Engineer: The target is arsenate reductase, and the site is a mostly helical surface with an adjoining loop. The binder is a nanobody.

Target sequence: MSTDNHWATDACTLPSEQQPLREAEFAELFAASLRSVERVAPTRLRLLLDASARAETVRLTEAESSCCSFFTFTIGEAAPGRIGVDIAVPRAQVPVLDGLARQASALVRP

Starting nanobody: EVQLVESGGGLVQPGGSLTLSCAASGFTFSIHIMAWYRQAPGKKRELVAGVSRLGITVYMDSVKGRFTISRDNAKNSVYLQMNSLRAEDTAVYYCAALEKYDLSHAYWGQGTLVTVSS

Predicted starting complex, target first:
Amino acid sequence: MSTDNHWATDACTLPSEQQPLREAEFAELFAASLRSVERVAPTRLRLLLDASARAETVRLTEAESSCCSFFTFTIGEAAPGRIGVDIAVPRAQVPVLDGLARQASALVRP
Amino acid sequence: EVQLVESGGGLVQPGGSLTLSCAASGFTFSIHIMAWYRQAPGKKRELVAGVSRLGITVYMDSVKGRFTISRDNAKNSVYLQMNSLRAEDTAVYYCAALEKYDLSHAYWGQGTLVTVSS
Repeated sequence: MSTDNHWATDACTLPSEQQPLREAEFAELFAASLRSVERVAPTRLRLLLDASARAETVRLTEAESSCCSFFTFTIGEAAPGRIGVDIAVPRAQVPVLDGLARQASALVRP
Repeated sequence: EVQLVESGGGLVQPGGSLTLSCAASGFTFSIHIMAWYRQAPGKKRELVAGVSRLGITVYMDSVKGRFTISRDNAKNSVYLQMNSLRAEDTAVYYCAALEKYDLSHAYWGQGTLVTVSS
């Protein structure tokens, strides 16, 4: 047995045919509440959202982490009336983060 | 009882058009993501198009520009307009309703056959 089997655990469980629907859920959140997008590093993205979106943001990011364990979402207070979402991925998933960042940048309303 | 009833399938020539309809009952239609999937013989079921609660649409690459999904929350219905049909579009088409934030929980229709053949 190779050690590669240990890396195959807890991969994203959302079937690839359902991933576009998750993208639509993020698009709804971003169009309604996203105020800024900052690419902090190739593996890290920082979002600023209206605080009114906190419950929705928590639920959506929990759902995404549950199916795609390579995401690390950190949600906290950023400023009065705002929440911050820090998104980190391993280097292998940078293309996934690139896609998320492009979607966010297309929908942001500063 | 949840029901999703597809209609509008049939035989059509390449380049033709069809409109599929899905009538839903037994759940709160307006808060679900609605989607059309298809399955050809011997193939895995695949997402064709989806529409979110607020009208955001997604499409598989091979149908973009040819297919249009829409929903009518007042009629609890979702539609798929299929234009410029090709033989590769031949499949059983399924309506699905997926829960917000939990896409693993879905209701499925029984399917409607679309055959594209000269």

Analyst: Nothing here is measured in a lab: the structures are computed, and each outcome is judged from the predicted interface. Numbering runs sequentially along each chain, without an antibody scheme, and all mutations are in the binder.

Engineer: Gly55Leu/Tyr101His: good idea or bad idea for binding?

Analyst: Bad idea; predicted binding drops. In the parent, our best design so far, CDR2's Gly55 grazes target Glu28, while CDR3's Tyr101 hydrogen-bonds to target Glu25 and Glu56 and lies against Arg59 and Leu60. The variant cannot be placed reliably, and neither mutation can be blamed alone.

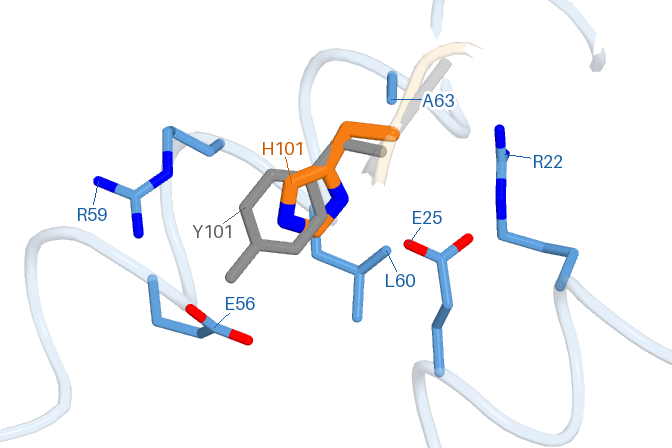
Tyr101His near target Glu25, Glu56, Arg59 and Leu60, with the old side chain gray, the new one orange and target residues blue. Throughout, dashed lines are the polar contacts of just the one model drawn; the description keeps to bonds found in a majority of the models.

Engineer: Would Leu54Asn/Leu103Arg outcompete the parent for the target?

Analyst: No, it is predicted to lose. The parent's Leu54 rests on target Glu28, and its Leu103, in CDR3, nestles among target Leu14, Gln18, Leu21 and Arg22. Polar replacements may spoil that packing, but there is no dependable pose to check.

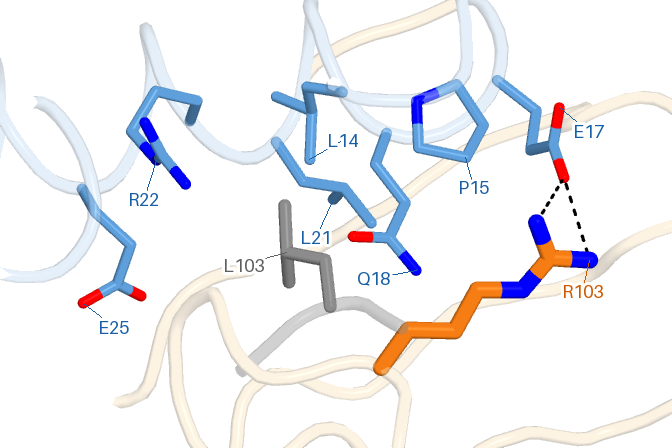
Leu103Arg among target Leu14, Gln18, Leu21 and Arg22.

Engineer: Is it correct to say that Leu103Ser outperforms the parent?

Analyst: Incorrect; it is predicted to underperform, and its placement is uncertain. Serine is probably too small and polar to replace leucine against target Leu14 and Leu21.

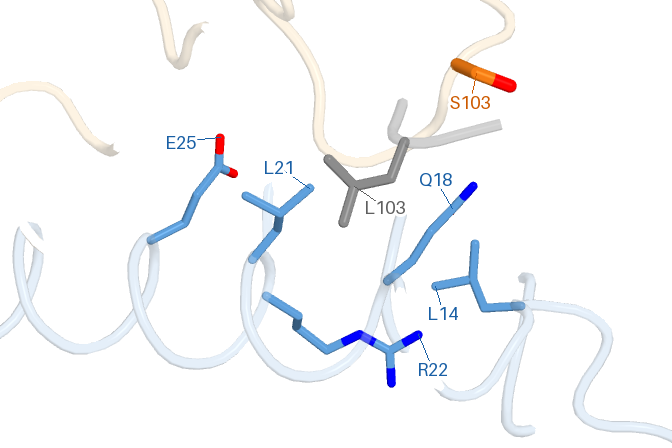
Leu103Ser beside target Leu14, Gln18, Leu21 and Arg22.

Engineer: Is Tyr101Trp/Leu103Pro an upgrade?

Analyst: No, a predicted downgrade, again without a trustworthy pose. Tryptophan enlarges the ring facing target Arg59 and Leu60. Proline constrains the backbone where Leu103 hydrogen-bonds to target Gln18. Either could disturb CDR3.

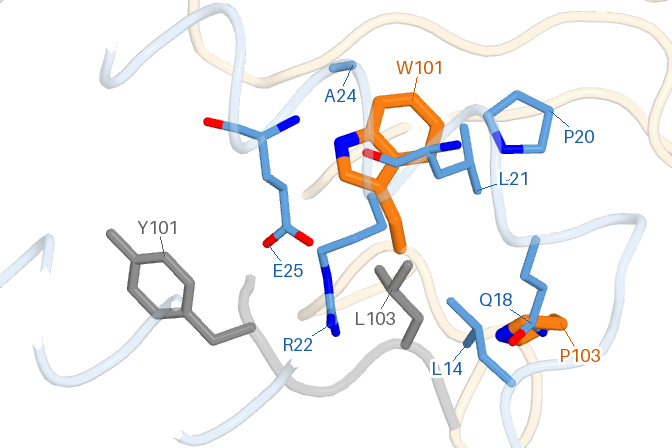
Tyr101Trp/Leu103Pro laid onto the parent's pose, near target Leu14, Gln18, Leu21 and Glu25.

Engineer: Ser52Thr: good idea or bad?

Analyst: Good idea; predicted affinity rises, and this becomes the parent. Both side chains hydrogen-bond from CDR2 to target Glu28, but threonine also touches target Ala24, so its extra methyl plausibly fills a small gap. Elsewhere, binder Tyr101 gains packing against target Glu25, while binder Arg53 loses its bonds to Glu28.

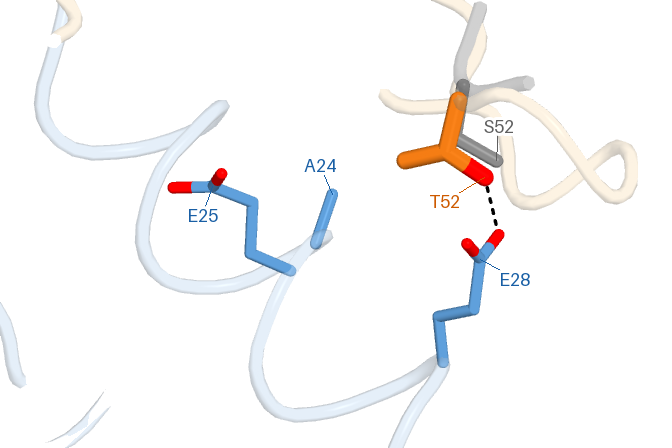
Ser52Thr with target Ala24, Glu25 and Glu28.

Engineer: Would Ser104Phe outcompete this new parent?

Analyst: Plausibly not; they are modelled as evenly matched, so the parent stays. Ser104, in CDR3, only brushes target Gln18, whereas phenylalanine reaches target Thr13, Leu14, Pro15 and Cys67. Other contacts shift, with binder Leu103 trading packing on target Gln18 for Glu25, but they don't explain why the added surface brings nothing.

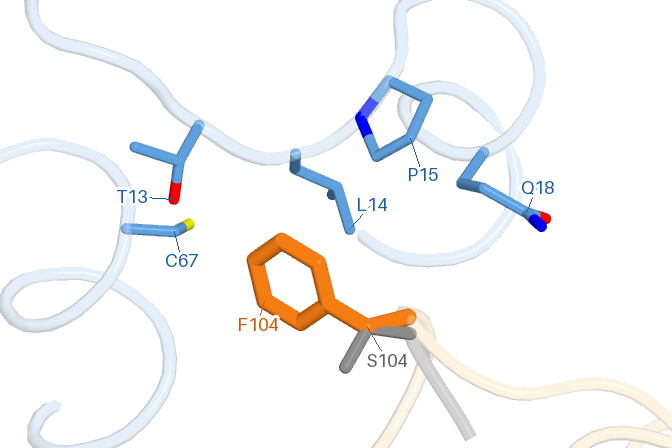
Ser104Phe with target Thr13, Leu14, Pro15 and Cys67.

Engineer: Is it correct that Val58Thr/Leu98Phe outperforms the parent?

Analyst: Correct, by prediction, and both mutations carry forward. Position 58 in CDR2 still meets target Pro20, and position 98 in CDR3 still meets target Gln18 and Leu21. The additions lie elsewhere: binder Thr52 packs against target Glu28, binder Thr57 forms a backbone hydrogen bond with target Met1, and binder Lys64 makes a salt bridge to target Asp4. Neither mutation earns separate credit.

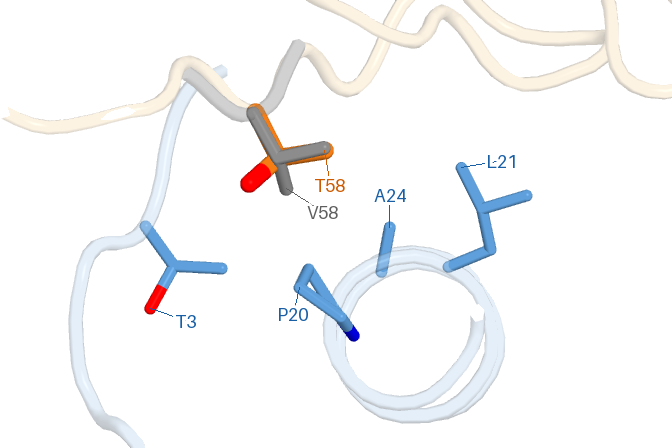
Val58Thr near target Pro20, Leu21 and Ala24.

Engineer: Is Ser30Gly/Thr58Val an upgrade?

Analyst: No, a sideways move in predicted binding, and it is not kept. Position 30, in CDR1, has no stable target contact either way, and valine only skims target Pro20, Leu21 and Ala24. The salt bridges to target Asp4 and Glu56 disappear, while binder His32 gains a hydrogen bond to target Glu28. Threonine at 58 seems dispensable.

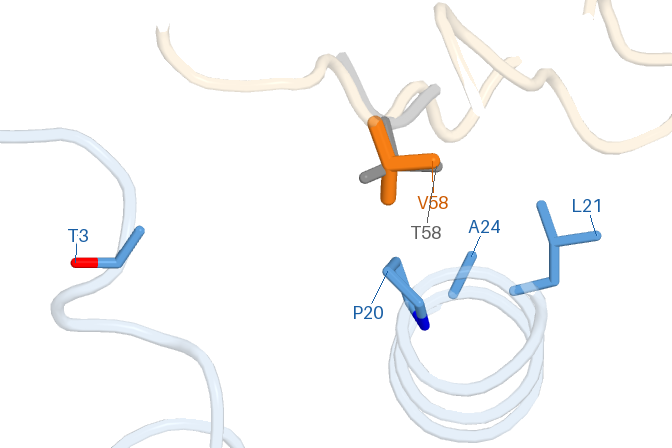
Thr58Val near target Pro20, Leu21 and Ala24.

Engineer: Phe98Ile: good idea or bad?

Analyst: Neither, really. Predicted binding holds steady, and Phe98 stays. The ring covers target Gln18 and Leu21, while isoleucine hardly reaches Leu21. A new salt bridge from binder Lys100 to target Glu28 may compensate, although the one to target Glu56 is lost.

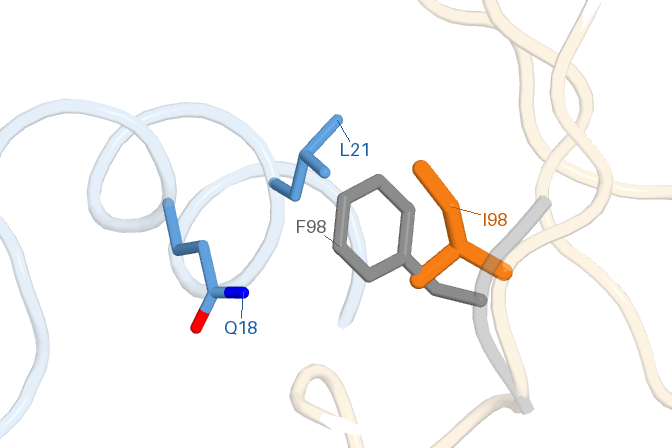
Phe98Ile beside target Gln18 and Leu21.

Engineer: Would Ile56Asn/Tyr101Phe outcompete the parent?

Analyst: No, it is predicted to lose badly. Ile56, in CDR2, spans target Met1, Ala24, Ala27 and Glu28; asparagine keeps only Glu28, and the binder's bonds to target Met1 and Asp4 vanish. Phe101 retains tyrosine's contacts, so suspicion falls on the lost hydrophobic cover over the alanines.

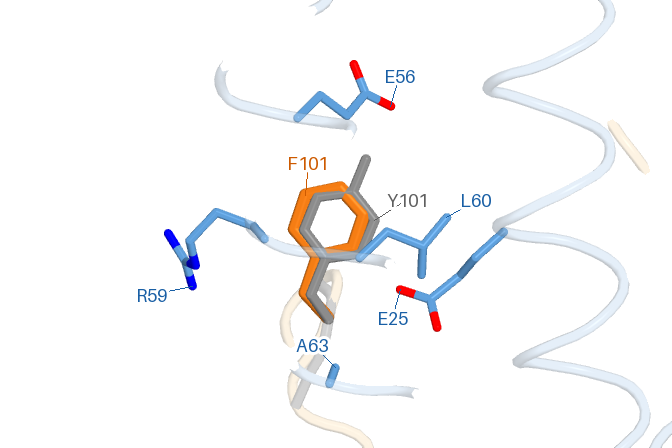
Tyr101Phe with target Glu25, Glu56, Arg59 and Leu60.

Engineer: Is it correct that Tyr101Phe alone outperforms the parent?

Analyst: Incorrect; predicted performance is on par, and tyrosine stays. Phenylalanine keeps the backbone hydrogen bond to target Glu25 and the packing against Glu56, Arg59 and Leu60. The hydroxyl appears unnecessary, which points to Ile56Asn as the cause of the previous drop.

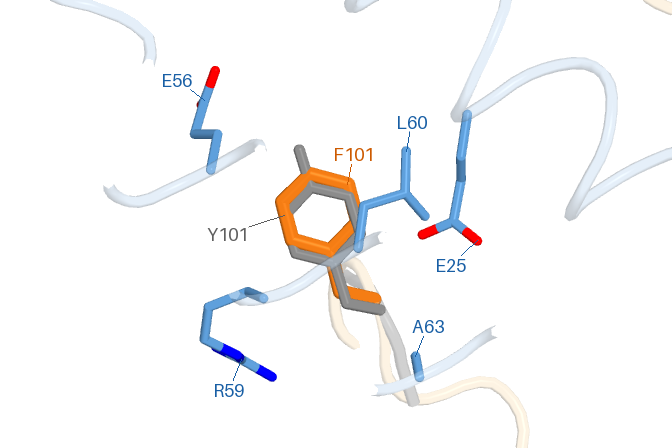
Tyr101Phe beside target Glu25, Glu56, Arg59, Leu60 and Ala63.

Engineer: Is Ser104Phe an upgrade on the current parent?

Analyst: Yes, a predicted upgrade, and it becomes the parent. Serine's faint contact with target Gln18 gives way to a ring against target Thr13, Leu14, Pro15 and Cys67, a largely nonpolar patch, though the backbone bond to target Met1 goes. The ring reaches the same patch without benefit when Val58Thr/Leu98Phe is absent, so its value apparently depends on the surrounding sequence.

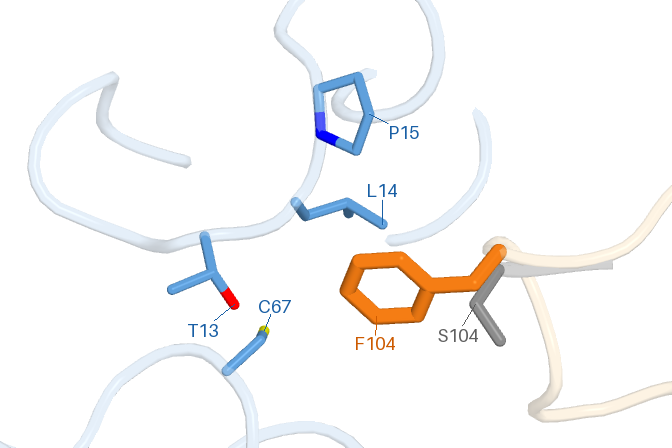
Ser104Phe beside target Thr13, Leu14, Pro15 and Cys67.

Engineer: Leu103Tyr: good idea or bad?

Analyst: Bad idea; predicted binding drops sharply. Tyrosine keeps leucine's packing partners and adds hydrogen bonds to target Leu21, Arg22 and Glu25, but loses the backbone bond to Gln18. Binder Phe98, Tyr101 and Phe104 also lose contact with target Gln18, Glu56 and Thr13, respectively. The larger ring probably displaces its CDR3 neighbours, at a cost the new bonds cannot repay.

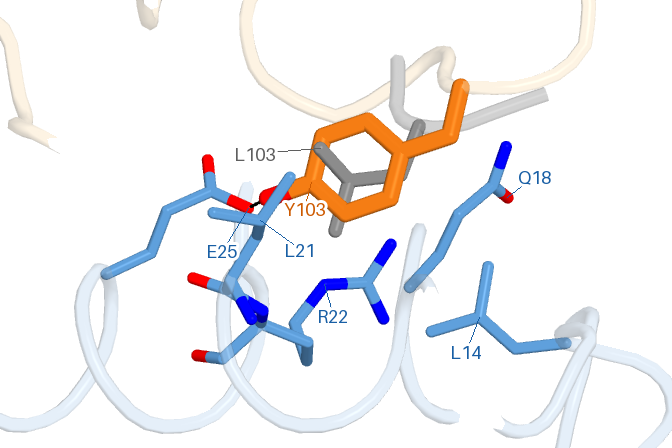
Leu103Tyr among target Leu14, Gln18, Leu21, Arg22 and Glu25.

Engineer: Would Arg53Glu/Phe98Ser outcompete the parent?

Analyst: No, it is expected to lose by a wide margin. In CDR2, Arg53's salt bridge to target Glu56 is replaced by a negative charge near target Glu28. Ser98 gives up the ring's packing against target Gln18 and Leu21. Repulsion and lost packing are both plausible causes, and this design cannot separate them.

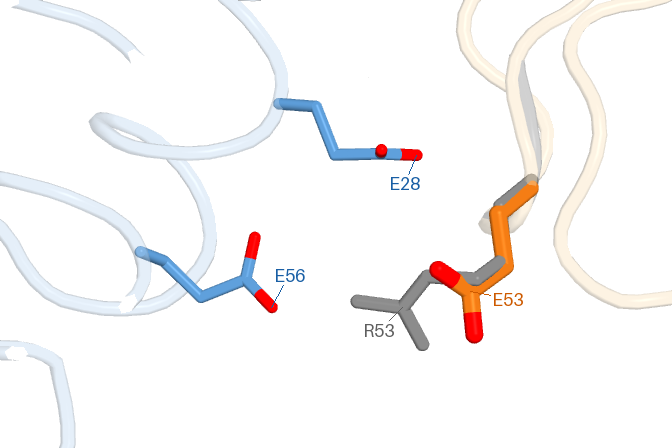
Arg53Glu near target Glu28 and Glu56.

Engineer: Is it correct that Arg53Lys outperforms the parent?

Analyst: Incorrect; computed binding is on par, so arginine stays. Lysine loses the salt bridge to target Glu56 and only grazes Glu28. That particular bridge seems optional, at least while a positive charge remains near these acids.

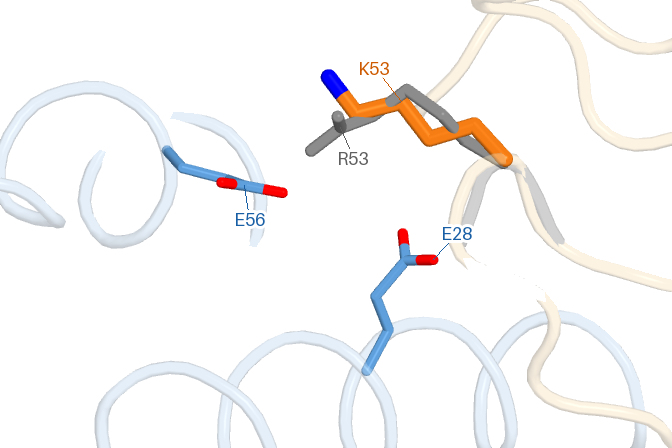
Arg53Lys near target Glu28 and Glu56.

Engineer: Is Thr52Asn an upgrade?

Analyst: No, a large predicted downgrade. Asparagine still hydrogen-bonds to target Glu28 but loses threonine's packing against Ala24 and Glu28. Binder Leu54 loses its backbone bond to Glu28, and binder Ile56 leaves target Ala24 and Ala27. The longer side chain likely unsettles CDR2, despite new bonds elsewhere to target Glu17 and Glu28.

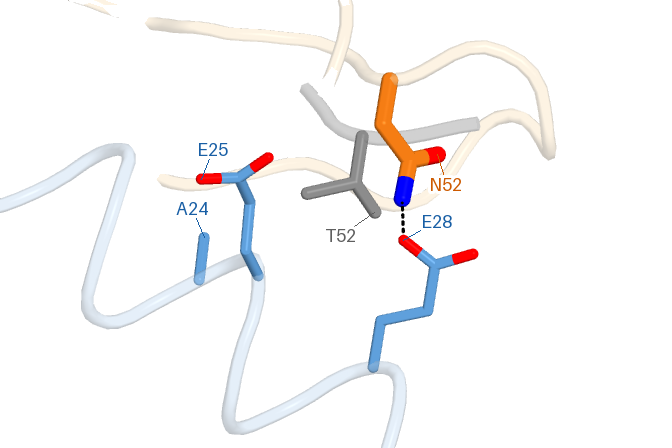
Thr52Asn with target Ala24, Glu25 and Glu28.

Engineer: Which design ranks best overall?

Analyst: The one carrying Ser52Thr/Val58Thr/Leu98Phe/Ser104Phe. It is predicted to bind far better than the start, with moderate confidence in the modelled interface.

Its sequence: EVQLVESGGGLVQPGGSLTLSCAASGFTFSIHIMAWYRQAPGKKRELVAGVTRLGITTYMDSVKGRFTISRDNAKNSVYLQMNSLRAEDTAVYYCAAFEKYDLFHAYWGQGTLVTVSS

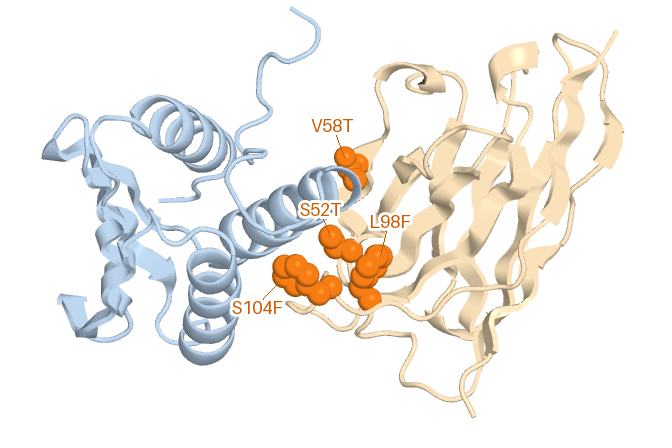
The final complex, with the target pale blue, the binder pale orange and side chains that differ from the start as orange spheres.

Engineer: What does this target want from a binder?

Analyst: The predictions favor closely fitted packing from CDR2 and CDR3. In CDR2, that means threonine at 52, which both hydrogen-bonds to target Glu28 and touches Ala24, and hydrophobic isoleucine at 56 over target Ala24 and Ala27. Arginine or lysine suits the acidic surroundings of position 53.

In CDR3, they favor leucine at 103 against target Leu14 and Leu21, tyrosine or phenylalanine at 101 against target Arg59 and Leu60, and, with Thr58 and Phe98 in the binder, phenylalanine at 104 on the target's loop. Where compared, position 98 accepts phenylalanine or isoleucine, and 58 threonine or valine.

They disfavor serine or tyrosine at 103, asparagine at 52 and probably at 56, and an acid at 53 combined with serine at 98. Extra hydrogen bonds appear to be a poor trade when they cost neighbouring residues their packing.